An arginine on a helix near the N-terminus was the landmark of this site, offering a positive charge at its tip and a long aliphatic stem for a binder to lean against. It belonged to an ester cyclase from an unclassified Haladaptatus, and was flanked by the protein's N-terminal loop and a nearby strand. The binder was a 117-residue nanobody. All structures and outcomes here came from a computer model, so they are plausible predictions that no experiment has checked.

Target sequence: MAVPASENERILTRIATEVWSEGKMDVLKEVMADDVGGQLPGVGDLHTREDYERAVEAYRTAFPDFTVDFQELIPADDVVTMRYTVRGTHDGEMMGIAPTGNKAEMQGSTILRFKDGKVVEEWNYGDMSGLLQQLGAM

Starting nanobody: QVQLAESGGGLVQPGGSLRLSCSASGGTNPILVAGWYRQAPGKQRELVASIRIFIRGGTNYADSVKGRFTISRDNVEKRVYLEMNNLKPEDTAVYYCNAEDYKGDYWGQGTQVTVSS

Numbering runs sequentially along each chain, with no antibody scheme. At the start, the nanobody's CDR3 met that arginine, R10, and its helix. CDR2 reached the target strand from F70 to P75, CDR1 bridged helix, strand and loop, and framework residues lay against the target's M1 and A2. Each mutation below was made in the nanobody, on the running best.

## Mutant 1: N29Q/Y102R

N29Q/Y102R scored below the starting design. In CDR1, Q29 gained a hydrogen bond to the target's T17. In CDR3, Y102 had lain across R10, T13, R14 and E18 of the helix. Arginine formed a salt bridge with E18, but left T13, lost the backbone hydrogen bond to R10 and brought its charge close to R14. Repulsion may have contributed, though the mutations were not tested separately.

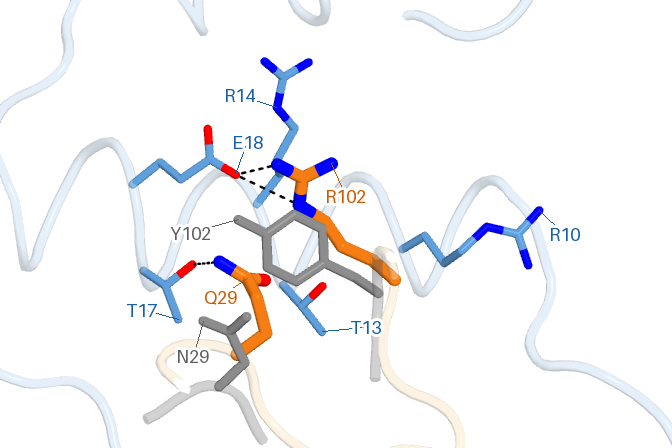
Y102R and N29Q near the target's R10, T13, R14, T17 and E18, with old side chains gray, new ones orange and target residues blue. Dashes in these pictures mark polar contacts in a single prediction; the text counts only contacts that most of the models share.

## Mutant 2: P30I/F54I

P30I/F54I fell far below the starting design. I30 kept proline's contacts with the target's T13 and F70. In CDR2, F54 had covered F70, E72 and L73 and made a backbone-to-backbone hydrogen bond with L73, whereas isoleucine merely rested against L73. That loss is the more visible suspect, but either mutation could be responsible.

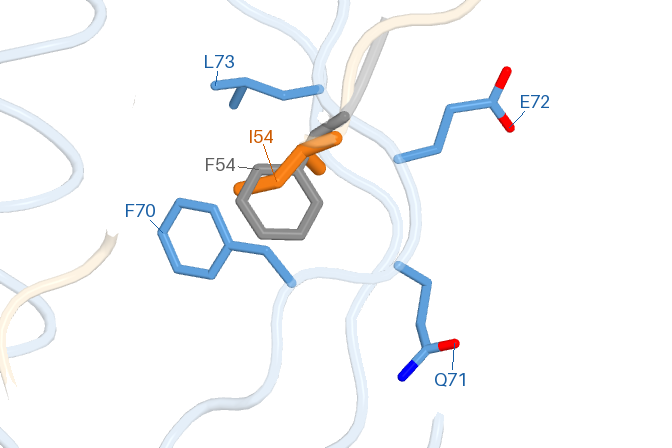
F54I beside the target's F70, Q71, E72 and L73.

## Mutant 3: R52K

R52K scored level with the starting design and was not kept. This CDR2 position traded its salt bridge with the target's E9 for contact with V3, suggesting that the charge pair was replaceable.

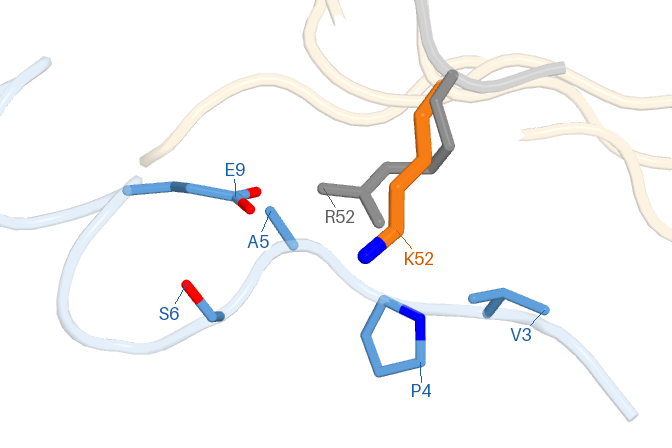
R52K with target residues V3 to S6 and E9.

## Mutant 4: F54Y/R56P

F54Y/R56P scored above the starting design and became the running best. Tyrosine preserved phenylalanine's strand contacts, including the backbone bond, while P56 settled against the target's E72, which arginine had only grazed. Proline may also have stiffened CDR2, but neither mutation can be credited alone.

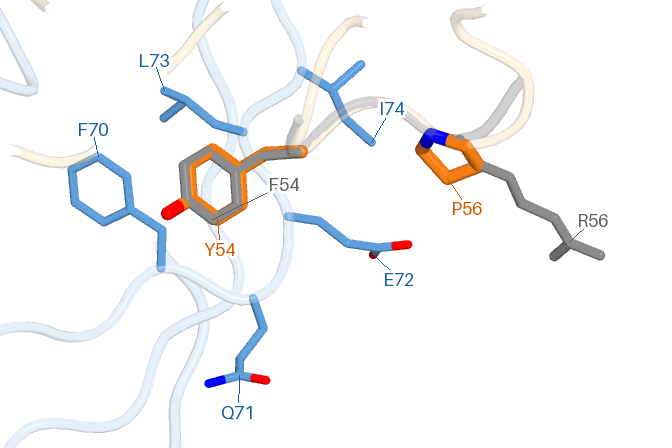
F54Y and R56P along the target strand from F70 to I74.

## Mutant 5: I55T

With I55T, the design rose above the running best and replaced it. Isoleucine had leaned on the target's P75, while threonine hydrogen-bonded to the backbone of L73. A small polar residue seemed to suit the strand's exposed backbone. The binder's R52 also gained a bond to the backbone of P4, and its L32 reached F70.

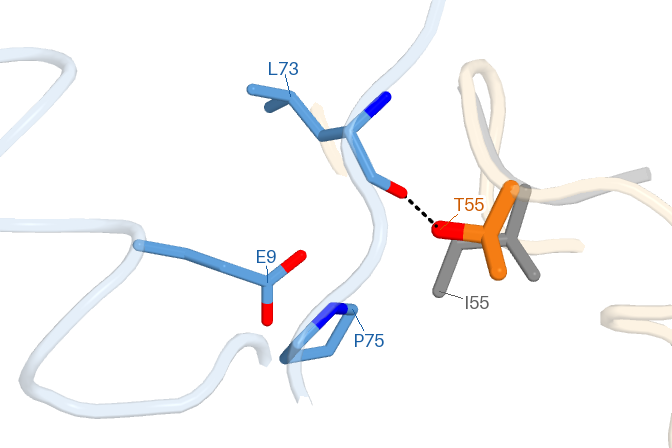
I55T near the target's E9, L73 and P75.

## Mutant 6: V33I

V33I landed about even with the running best, so valine stayed. Both side chains touched the target's P4 and A5 from CDR1. The extra carbon found no new partner, and the binder's R52 lost its bond to P4.

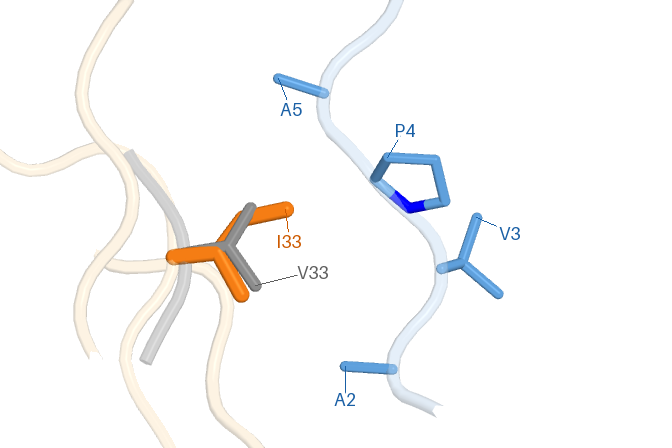
V33I against target residues A2 to A5.

## Mutant 7: Y54L

Y54L scored below the running best. Leucine touched the same target residues, F70, E72 and L73, and kept the backbone bond, so its own contacts did not explain the drop. A flat ring may fit this surface better, and the binder's L32 did lose touch with F70.

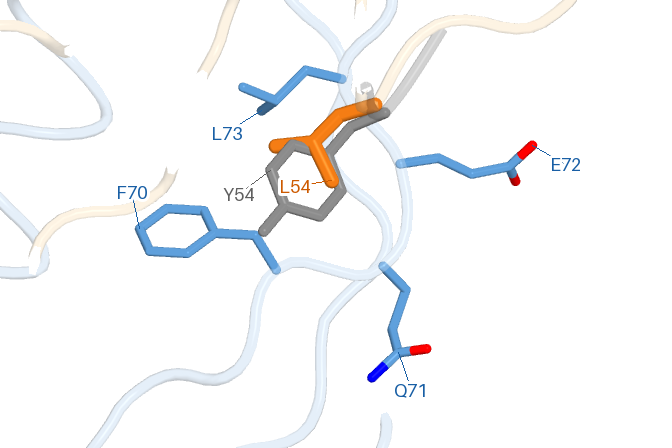
Y54L over the target's F70, Q71, E72 and L73.

## Mutant 8: P30L/Y54V

P30L/Y54V also came in below the running best. L30 held the target's F70 but lost T13. V54 kept its contact and backbone bond with L73, yet no longer reached F70 or E72. Both positions covered less surface, and either could have mattered.

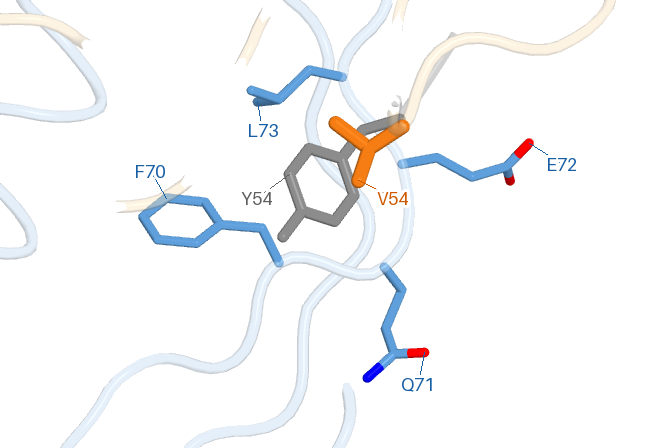
Y54V next to target residues F70 to L73.

## Mutant 9: Y102L

Y102L made little difference against the running best and was set aside. Leucine gave up the hydrogen bond to the target's E18 but still lay across R10, T13 and R14. Covering the nonpolar parts of those side chains apparently counted for more than tyrosine's hydroxyl.

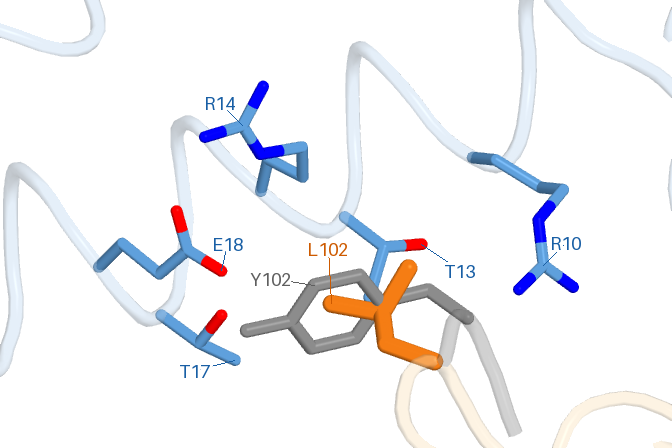
Y102L with the target's R10, T13, R14, T17 and E18.

## Mutant 10: R52V

R52V dropped far below the running best. Arginine had bonded to the target's E9 and the backbone of P4, while valine only brushed V3 and E9. The binder's E100 also lost its hold on P4 and A5. Since lysine had managed without the salt bridge, the likelier problem was a short, nonpolar side chain that could not engage the N-terminal loop.

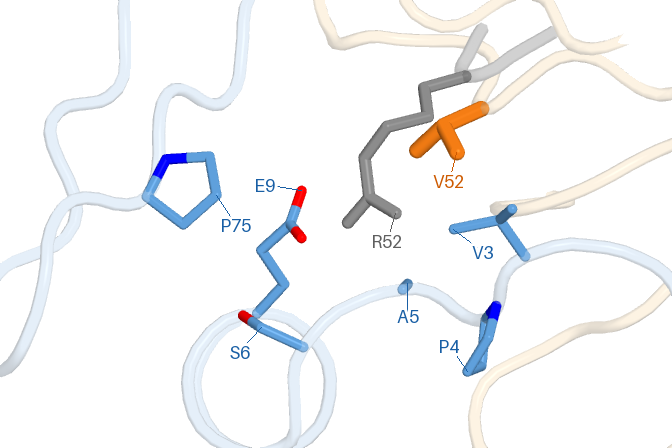
R52V near target residues V3 to S6, E9 and P75.

## Mutant 11: E100L

E100L scored below the running best. This CDR3 glutamate had tied two parts of the target together, touching P4 and bonding to the backbone of A5 while forming a salt bridge with R10. Leucine, which can make neither bond with its side chain, had no lasting contact with the target.

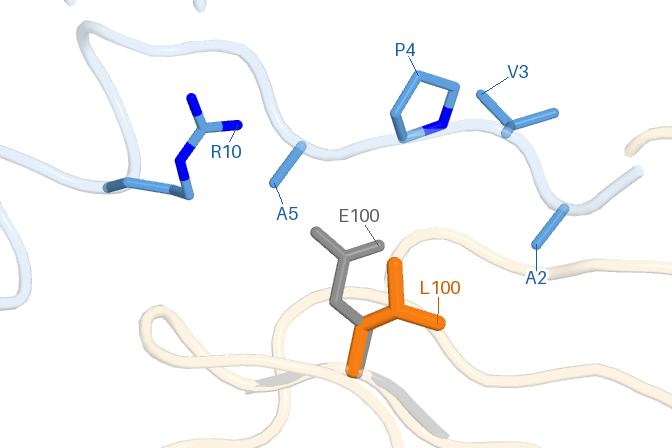
E100L beside target residues A2 to A5 and R10.

## Mutant 12: Y102H

Y102H roughly tied with the running best, and tyrosine remained. Histidine lost the backbone hydrogen bond to the target's R10, but still covered R10, T13 and R14 and bonded to E18. The smaller ring seemed to provide enough surface.

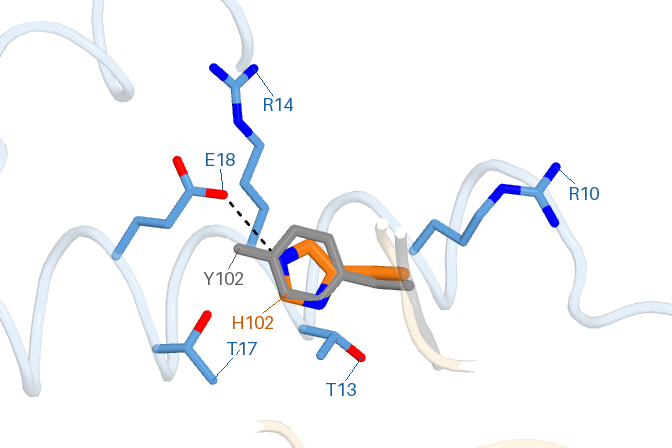
Y102H facing the target's R10, T13, R14, T17 and E18.

## Mutant 13: L32I/Y54G

L32I/Y54G scored far below the running best. In CDR1, I32 kept the target's A5 and exchanged F70 for E9, R10 and T13. G54 only skimmed the strand, and the hydrogen bonds from binder positions 54 and 55 to L73 both vanished. Glycine may have left CDR2 too loose to hold the strand, though L32I could share the blame.

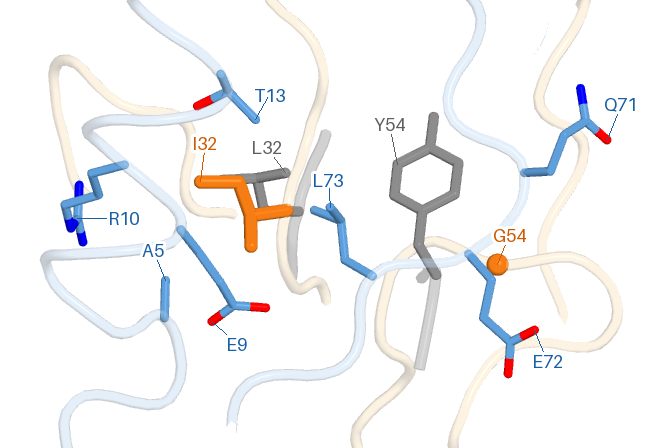
L32I and Y54G among the target's A5, E9, R10, T13, Q71, E72 and L73.

## Mutant 14: Y102S

Y102S ended up below the running best. Serine kept tyrosine's contact and backbone bond with the target's R10 but lost T13, R14 and E18. The binder's N29 picked up T17 and E18, evidently without making up the difference. Alongside leucine and histidine, this suggested that position 102 needed bulk.

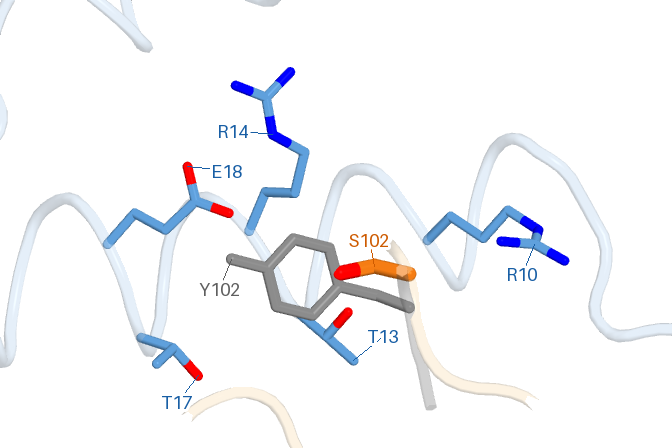
Y102S by the target's R10, T13, R14, T17 and E18.

## Mutant 15: R52H

R52H scored above the running best and took its place. Histidine gave up arginine's bonds to the target's E9 and P4, instead nestling against V3 and hydrogen-bonding to its backbone. Lysine had touched V3 without that bond and valine had hardly reached it, so a compact ring that could both pack and bond may explain the gain.

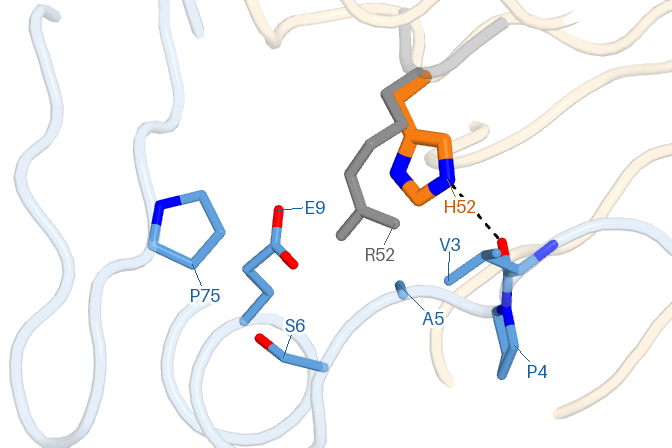
R52H with target residues V3 to S6, E9 and P75.

## Mutant 16: T55Y

T55Y sank far below the running best. Tyrosine lay against the target's I74 and P75 but lost threonine's bond to the L73 backbone, and the binder's H52 lost its bond to V3. The large ring may have nudged CDR2 out of position.

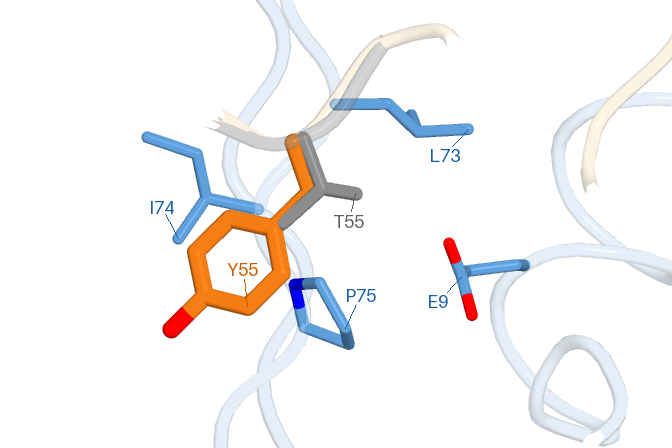
T55Y near the target's E9, L73, I74 and P75.

## What this target wants

The best design overall was mutant 15, which carried R52H/F54Y/I55T/R56P. It scored far above the start, and its interface was predicted with confidence.

Final nanobody: QVQLAESGGGLVQPGGSLRLSCSASGGTNPILVAGWYRQAPGKQRELVASIHIYTPGGTNYADSVKGRFTISRDNVEKRVYLEMNNLKPEDTAVYYCNAEDYKGDYWGQGTQVTVSS

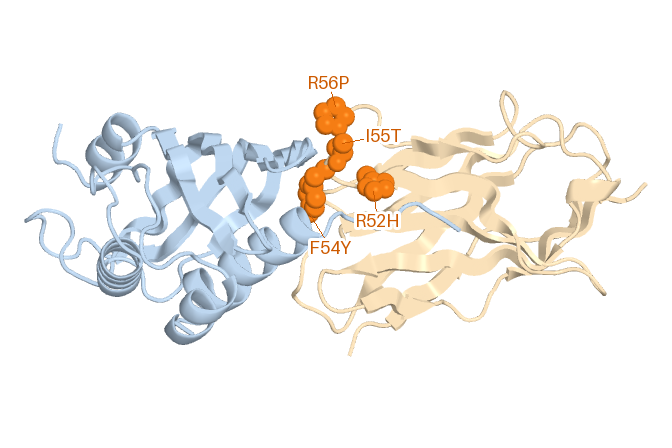
The final complex, with the target pale blue, the binder pale orange and side chains that differ from the start as orange spheres.

On the target's strand, the predictions favored an aromatic ring at binder position 54, covering F70, E72 and L73, and a small hydrogen-bonding threonine at 55, with both positions bonded to the L73 backbone. Proline at 56 was retained, though never tested alone. At the N-terminal loop they favored histidine at 52, engaging V3, and glutamate at 100, linking the A5 backbone to R10. On the helix, position 102 did best with enough bulk to cover R10, T13 and R14, whether tyrosine, histidine or leucine. The binder's P30, L32, V33, Y37 and L47 completed the interface.

The predictions argued against valine at 52, aliphatic side chains at 54, a large ring at 55, leucine at 100 and serine at 102. With less certainty, since they came in paired mutations, they also disfavored glycine at 54 and a positive charge at 102, next to the target's R14.